The starting design was a minibinder of 69 residues that laid two helices and a trailing loop against Rpo11, a subunit of the archaeal DNA-directed RNA polymerase.

Target sequence: MELTIVNKTENEISIKVAGESHTLLNTLKTALLNTKHVEIATYDIKHPTISEPILFVRTDGTDPIEVIKRASEELVKECDEFIKLFKKKMKN

Starting binder: NNAGLSPREQLFLAISKLEMRRKAAVAEYREVMREIKATGASEELLEEVRAIYRRFLKPFPDPHGVNLD

A model of the two together, with the target as the first chain:
Amino acid sequence: MELTIVNKTENEISIKVAGESHTLLNTLKTALLNTKHVEIATYDIKHPTISEPILFVRTDGTDPIEVIKRASEELVKECDEFIKLFKKKMKN
Amino acid sequence: NNAGLSPREQLFLAISKLEMRRKAAVAEYREVMREIKATGASEELLEEVRAIYRRFLKPFPDPHGVNLD
């Protein structure tokens, strides 16, 4: 995985993430839209073979790094809950 | 702790952890599906397992579906 910050301001960030599934980053965008303080989140994959897609986030003044970290941590919790419940359910 | 990490490093760690946990969840699902199919599981049991995936990992694509995007 290669991560590049293309642009960052006090309340906006644009990043490129190479070597990861576009499904993952599109899911992260959707999680960001459900995160407090996030005003805009976009992930555009129109031409993935010509240019790498950009995840763009704008906040209400909250640090854009923090909202991305929060959304990521929430998705990690969902994955961990699935693994735990799935193992328990399947043991019977 | 993230106090000594650059913004790029903080985002890299967060997104890498997410991808690792997503892969682990999908792998666990696939392992169980392989095991129950090998024992001759009913279609009802197979669908129950798929329904668990859909309910708890709904932000992520169904691993049995063909990606049509």

Nothing was measured: all structures and effects on binding were computed predictions.

The binder's first helix followed the target's long final helix, from Leu11 on target Ile65 and Ile68, through an Arg21 salt bridge with target Asp80, to Val32 on target Phe86 and Met90. The second helix covered target Phe82 and Phe86, and the loop reached target Thr23 and Thr27. Each candidate mutated the baseline, the best binder so far.

## Candidate 1: position 12

Phenylalanine 12, resting on target Met1, was mutated to tryptophan. Against the baseline, the predicted outcome was a wash. Trp12 kept that contact and hydrogen-bonded to the same residue's backbone, perhaps worth little at a flexible chain end.

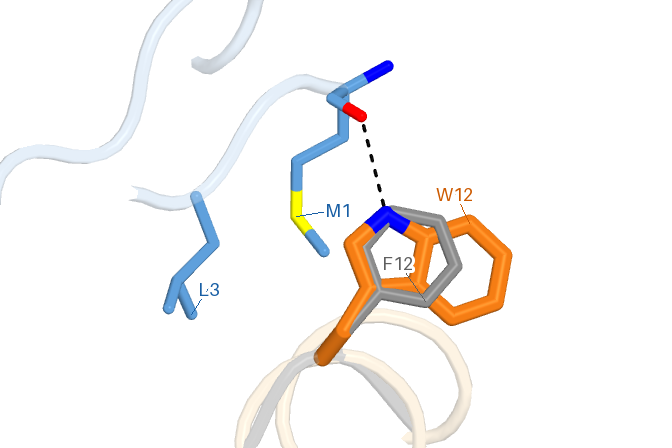
Phenylalanine 12 to tryptophan near target Met1 and Leu3, with the old side chain gray, the new one orange and target residues blue. The close-ups each come from a single predicted structure, whose polar contacts are dashed; some don't hold up in repeat predictions, and the text doesn't count them.

## Candidate 2: position 15

Isoleucine 15, which touched target Met1 and Leu28, was mutated to valine. Predicted affinity was similar to the baseline's. Val15 met target Met1 and Leu3, apparently an even exchange of hydrophobic contacts.

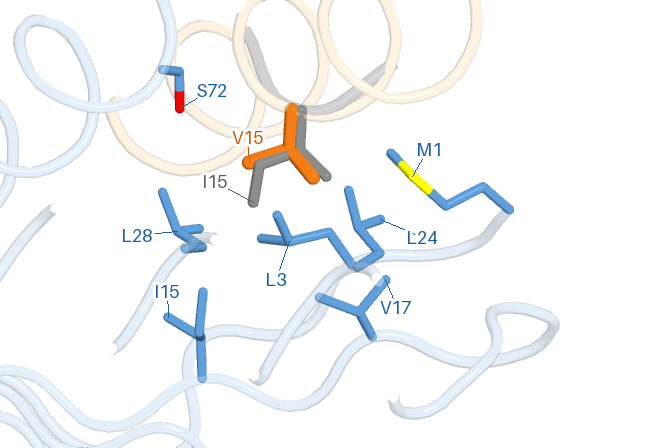
Isoleucine 15 to valine among target Met1, Leu3, Leu24 and Leu28.

## Candidate 3: position 28

Glutamate 28, lying against target Phe86 and Lys87, was mutated to phenylalanine. The complex was predicted to be far more stable, and this became the baseline. Phe28 kept those partners and added target Ile83, while binder Tyr53 shifted from target Phe82 to Phe86. The ring probably suited this largely nonpolar patch, though the surrounding repacking may also have contributed.

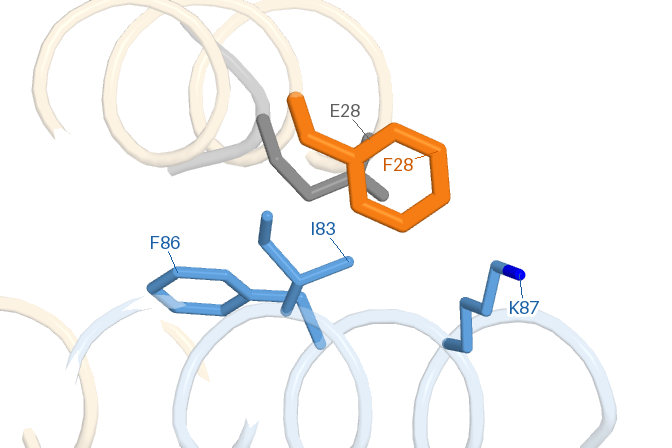
Glutamate 28 to phenylalanine beside target Ile83, Phe86 and Lys87.

## Candidate 4: position 53

In the second helix, tyrosine 53, now on target Phe86, was mutated to methionine. The model scored a large regression from the baseline. Met53 found no lasting hold on the target, suggesting that, among these neighbors, the flexible chain could not replace the ring's packing.

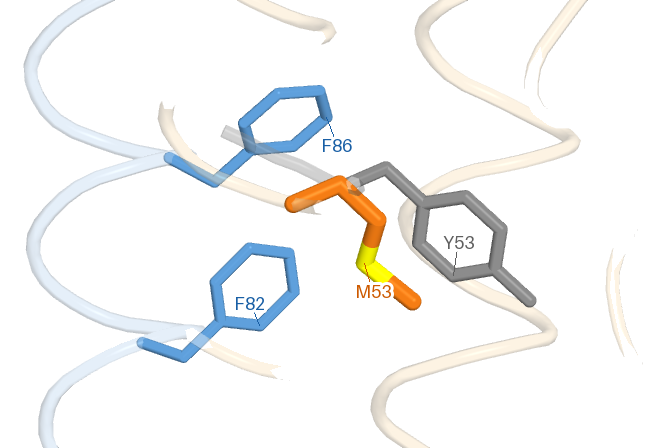
Tyrosine 53 to methionine near target Phe82 and Phe86.

## Candidate 5: positions 11, 15, 21 and 49

This candidate combined leucine 11 to phenylalanine, isoleucine 15 to leucine, arginine 21 to alanine and valine 49 to aspartate. Leu11 had touched target Leu3, Ile65 and Ile68, and Ile15 target Met1 and Leu28. Arg21 had bridged to target Asp80, and Val49 had met target Lys89.

The set seemed to hurt predicted binding badly. The binder could not be placed reliably, so no new contacts could be read. Crowding at position 11 and removal of the salt bridge were plausible causes, but neither was isolated.

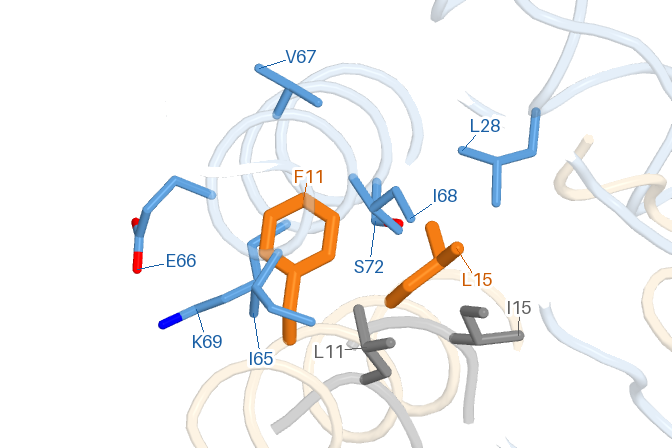
Leucine 11 to phenylalanine and isoleucine 15 to leucine, overlaid on the earlier pose near target Leu28, Ile65 and Ile68.

## Candidate 6: position 32

Valine 32, in contact with target Phe86 and Met90, was mutated to leucine. Predicted binding deteriorated. Leu32 retained those partners and also reached target Lys89, so the contacts did not explain the loss.

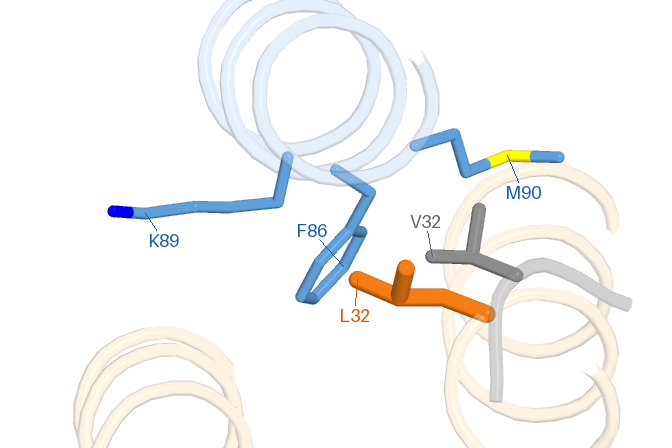
Valine 32 to leucine beside target Phe86, Lys89 and Met90.

## Candidate 7: position 2

In the opening loop, asparagine 2, which only grazed target Glu66 and Lys69, was mutated to arginine. The computed outcome was a loss against the baseline. Arg2 made no persistent target contact, and so marginal a position offered no clear explanation.

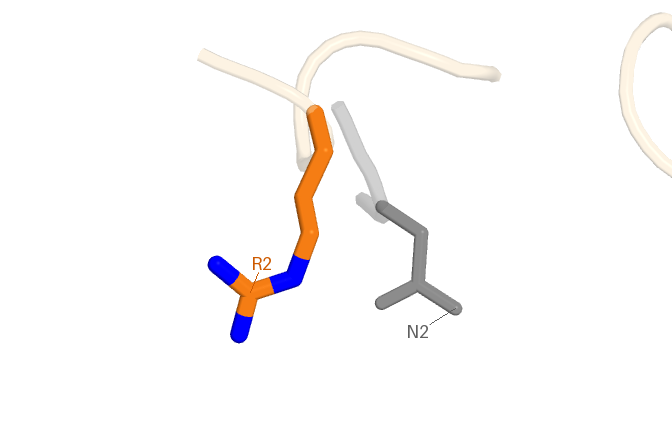
Asparagine 2 to arginine, with the old binder overlaid on the new pose and no target residue near enough to draw.

## Candidate 8: position 11

Leucine 11, nestled against target Leu3, Ile65 and Ile68, was mutated to methionine. Predicted affinity was far lower. Met11 left target Leu3 and added target Ile5, Ile13, Ile15 and Lys69, while binder Pro7, Arg8 and Gln10 lost packing. The longer side chain may have reached its new partners by unseating the start of the helix.

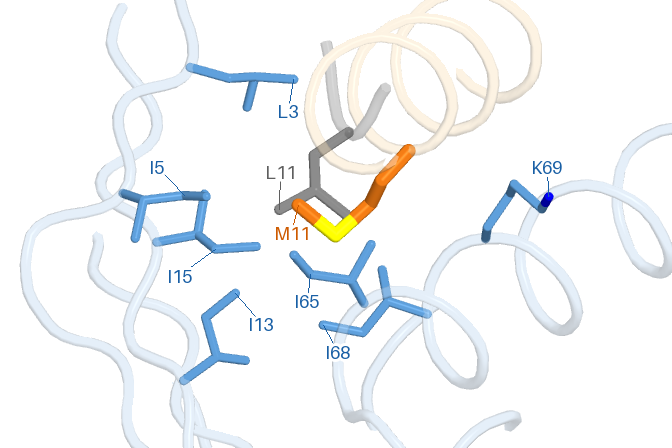
Leucine 11 to methionine among target Leu3, Ile5, Ile13, Ile65 and Ile68.

## Candidate 9: positions 19, 22, 25 and 56

The mutations were glutamate 19 to tryptophan, arginine 22 to leucine, alanine 25 to methionine and phenylalanine 56 to leucine. Glu19 had lain against target Leu24 and the like-charged Glu20, and Arg22 had brushed target Leu24 and Cys79. Ala25 had touched target Ile83, and Phe56 target Phe82.

The complex was expected to be far less stable. Trp19 hydrogen-bonded to target Glu20, Leu22 met target Thr27, Met25 added target Cys79 and Phe82, and Leu56 added target Glu78. However, binder Tyr29 lost target Phe86. Added bulk along the first helix may have outweighed any relief of charge repulsion.

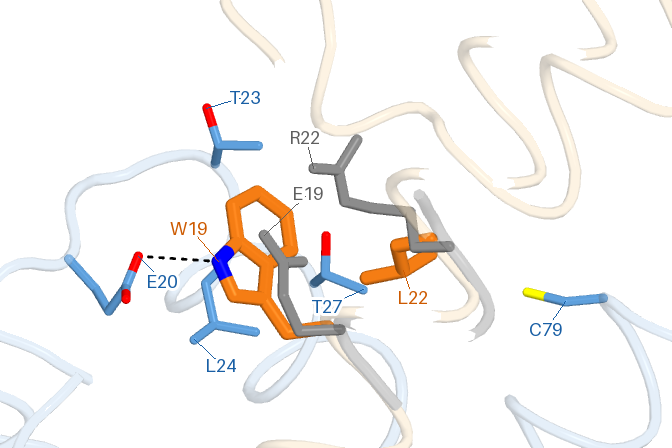
Glutamate 19 to tryptophan and arginine 22 to leucine near target Glu20, Thr23, Leu24 and Thr27.

## Candidate 10: position 25

Alanine 25, facing target Ile83, was mutated to phenylalanine. This was a steep predicted regression. Phe25 added target Phe82, but binder Tyr29, Val49 and Ile52 lost target Phe86, Lys89 and Leu85, respectively. The ring probably acted as a wedge where a methyl group had let the helices lie close.

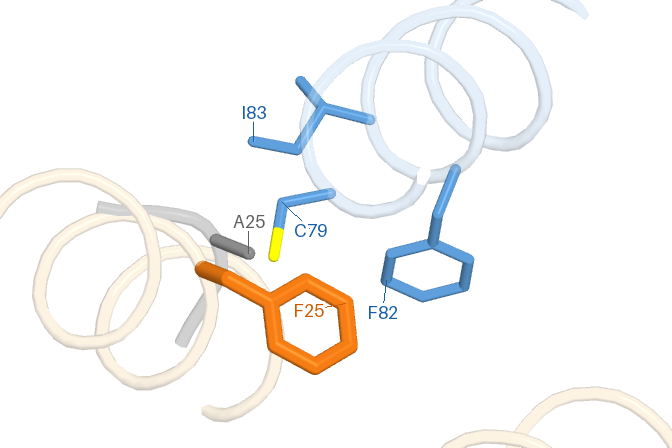
Alanine 25 to phenylalanine beside target Cys79, Phe82 and Ile83.

## Candidate 11: positions 25, 29, 55 and 61

Alanine 25 to isoleucine came with tyrosine 29 to serine, arginine 55 to tyrosine and proline 61 to glutamine. The first three had rested on target Ile83, Phe86 and Phe82, respectively, while Pro61 had skimmed target Thr23 and Thr27.

Together they appeared to do great harm to modelled binding. Ile25 added target Cys79 and Tyr55 hydrogen-bonded to target Glu78, but Ser29 scarcely reached target Phe86 and Gln61 had no stable partner. Lost aromatic packing and crowding at position 25 were both possible causes.

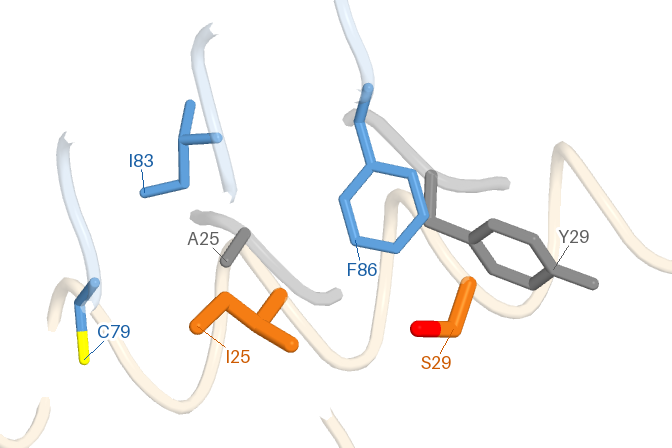
Alanine 25 to isoleucine and tyrosine 29 to serine near target Cys79, Ile83 and Phe86.

## Candidate 12: position 35

Late in the first helix, glutamate 35, which leaned on target Met90, was mutated to serine. Computed binding weakened. Ser35 had no regular contact with the target, probably being too short to supply the packing of glutamate's methylene groups.

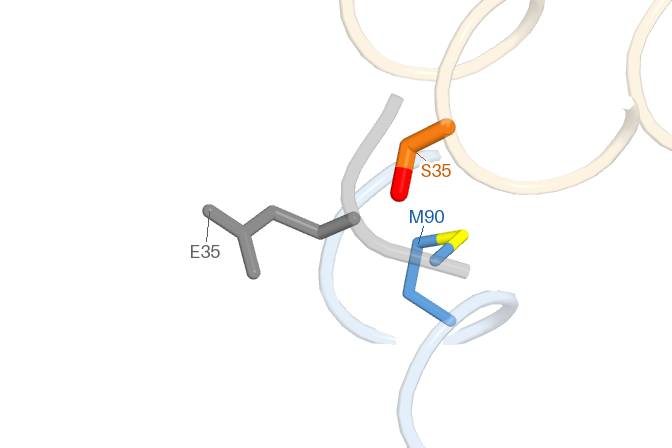
Glutamate 35 to serine near target Met90.

## Candidate 13: position 21

Arginine 21 was mutated to glutamine. It had lain across target Val76 and Cys79 and formed a salt bridge with target Asp80. The predicted result was a loss. Gln21 kept target Cys79 and hydrogen-bonded to Asp80 but left Val76. A shorter, neutral amide apparently replaced neither the charge pairing nor the full packing.

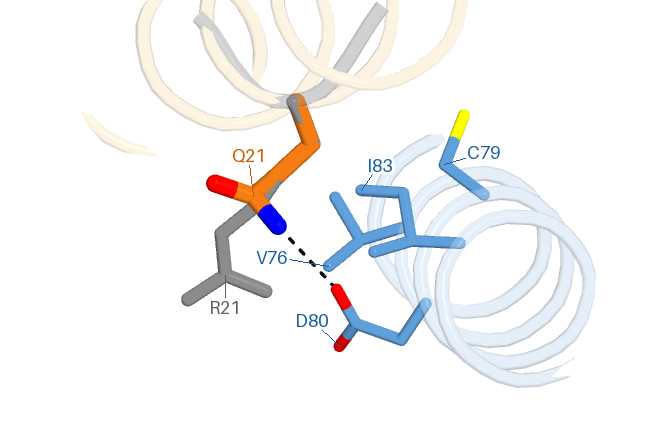
Arginine 21 to glutamine beside target Val76, Cys79 and Asp80.

## Candidate 14: position 22

Arginine 22, in faint contact with target Leu24 and Cys79, was mutated to tryptophan. Modelled affinity fell far below the baseline's. Trp22 settled on target Thr23, Leu24 and Cys79, but binder Arg8, Arg21 and Tyr29 lost packing on target Leu3, Cys79 and Phe86, respectively. Accommodating the indole may have shifted the whole helix.

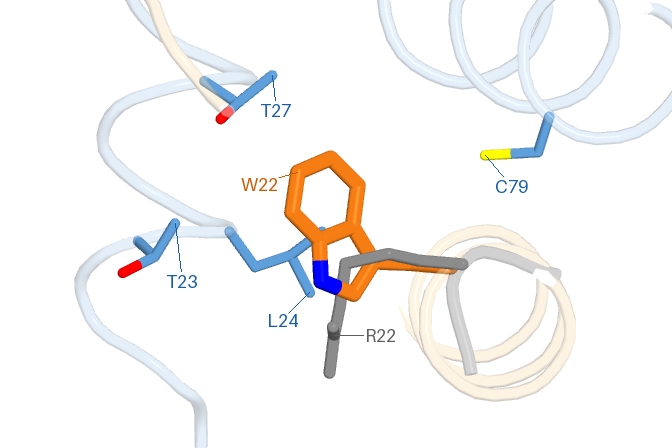
Arginine 22 to tryptophan among target Thr23, Leu24, Thr27 and Cys79.

## Candidate 15: position 18

Leucine 18, set against target Leu24, Leu75 and Val76, was mutated to isoleucine. The complex was predicted to be about as stable as before, and the baseline stood. Ile18 traded target Val76 for Ser72, suggesting that this hydrophobic site accepted either branching pattern.

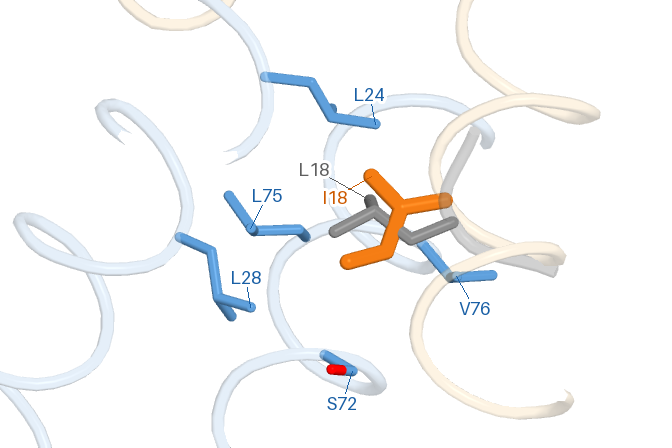
Leucine 18 to isoleucine among target Leu24, Ser72, Leu75 and Val76.

## Candidate 16: position 59

At the end of the second helix, proline 59, whose backbone hydrogen-bonded to target Thr27, was mutated to lysine. This was a predicted improvement and became the baseline. Lys59 kept the backbone bond and formed a salt bridge with target Glu78. Binder Phe60 also reached that glutamate, and the Pro61 backbone bonded to target Thr23. Both the charge pair and a freer backbone could have helped.

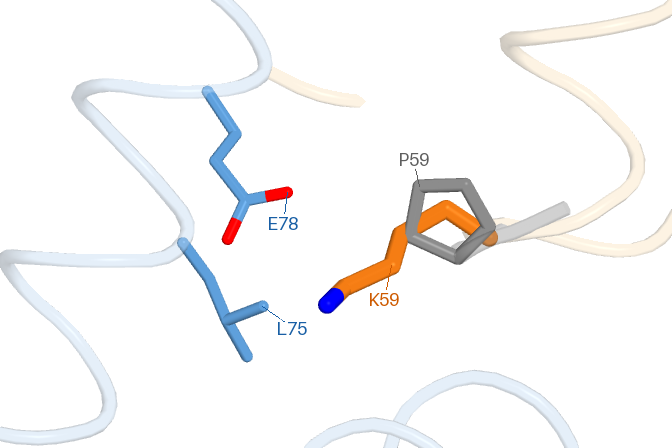
Proline 59 to lysine near target Leu75 and Glu78.

## Candidate 17: positions 11, 17, 28 and 53

This candidate joined leucine 11 to isoleucine, lysine 17 to arginine, phenylalanine 28 to glutamate and tyrosine 53 to methionine. Leu11 had touched target Leu3, Ile65 and Ile68, while Lys17 had met target Val76 and bridged to Glu73. Phe28 had covered target Ile83, Phe86 and Lys87, and Tyr53 target Phe86.

The combination seemed to help predicted binding, and all four mutations entered the baseline. Ile11 added target Ile15, Arg17 kept only target Val76, and Glu28 retained the ring's partners. The backbone of binder Ala14 bonded to target Ser72. Unlike in candidate 4, Met53 reached target Phe86, suggesting that its fit depended on its neighbors. No single mutation could be credited.

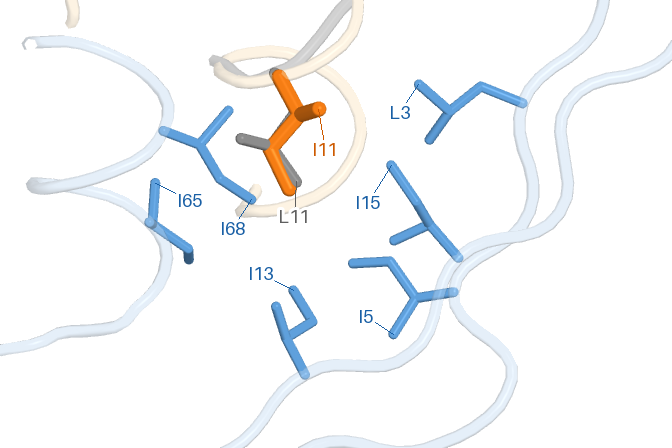
Leucine 11 to isoleucine among target Leu3, Ile15, Ile65 and Ile68.

## Candidate 18: position 55

Arginine 55, lying on target Phe82, was mutated to isoleucine. Predicted binding remained comparable, and arginine stayed. Ile55 touched the same ring, so this contact probably relied on nonpolar atoms more than on charge.

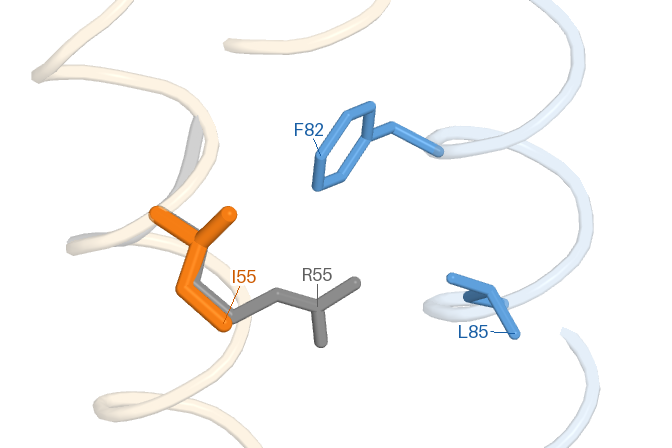
Arginine 55 to isoleucine near target Phe82 and Leu85.

## Candidate 19: positions 5, 11, 22 and 59

The mutations were leucine 5 to proline, isoleucine 11 to leucine, arginine 22 to methionine and lysine 59 to methionine. Leu5 had lacked a consistent partner, and Ile11 had touched target Leu3, Ile15, Ile65 and Ile68. Arg22 had grazed target Leu24 and Cys79, and Lys59 had paired with target Glu78.

The computed outcome was a loss. Pro5 remained unengaged, Leu11 exchanged target Ile15 for Ile5, and Met22 rested on target Leu24. Met59 kept the backbone bond to target Thr27 and touched Glu78 and Phe82, but could form no salt bridge. That missing charge pair was a plausible cause, though not separable from the other changes.

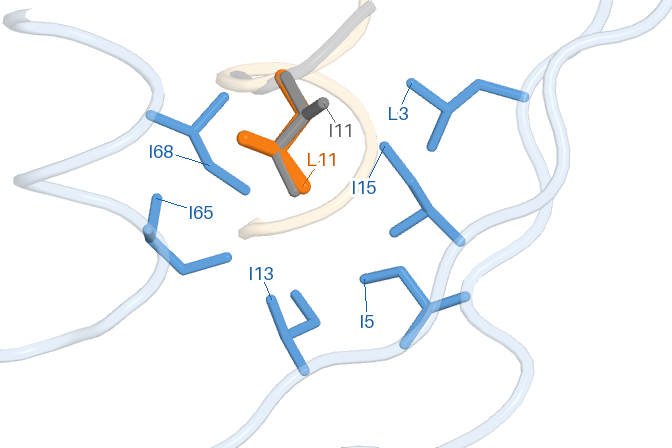
Isoleucine 11 to leucine among target Leu3, Ile5, Ile15, Ile65 and Ile68.

## The best design and what the target favored

Candidate 17 was the best overall, with a confidently modelled interface and predicted binding far better than the start's. It differed from the start by Ile11, Arg17, Met53 and Lys59, position 28 having returned to glutamate.

Final binder: NNAGLSPREQIFLAISRLEMRRKAAVAEYREVMREIKATGASEELLEEVRAIMRRFLKKFPDPHGVNLD

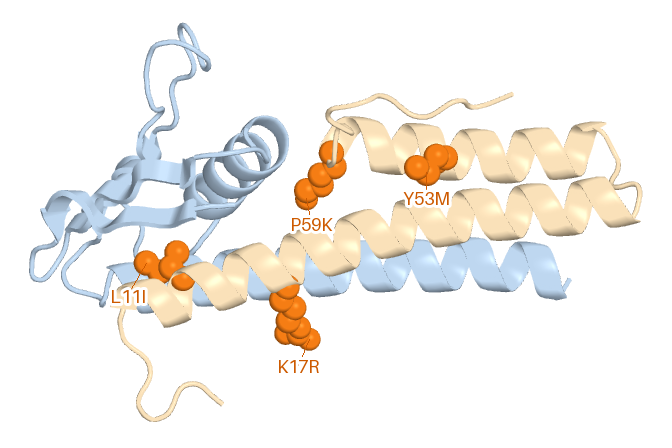
The whole final complex, with the target pale blue, the binder pale orange and side chains that differ from the start as orange spheres.

The predictions favored a closely fitting hydrophobic face. On the binder's first helix, that meant a branched aliphatic residue at position 11 against target Leu3, Ile65 and Ile68, with isoleucine or valine at 15 and leucine or isoleucine at 18. Farther along, binder Tyr29, Val32, Ile52 and Phe56 covered the patch around target Phe82 and Phe86. Positions 28 and 53 seemed best chosen in context: phenylalanine did well with tyrosine, while glutamate and methionine served within the final combination.

Beside this face, the predictions favored long, positive side chains at binder positions 21 and 59, paired with target Asp80 and Glu78, and enough length at 35 to reach target Met90. They disfavored large rings at 22 and 25, methionine at 11 and leucine at 32. Each of these gained local contacts yet lowered predicted affinity, and most cost packing elsewhere along the interface.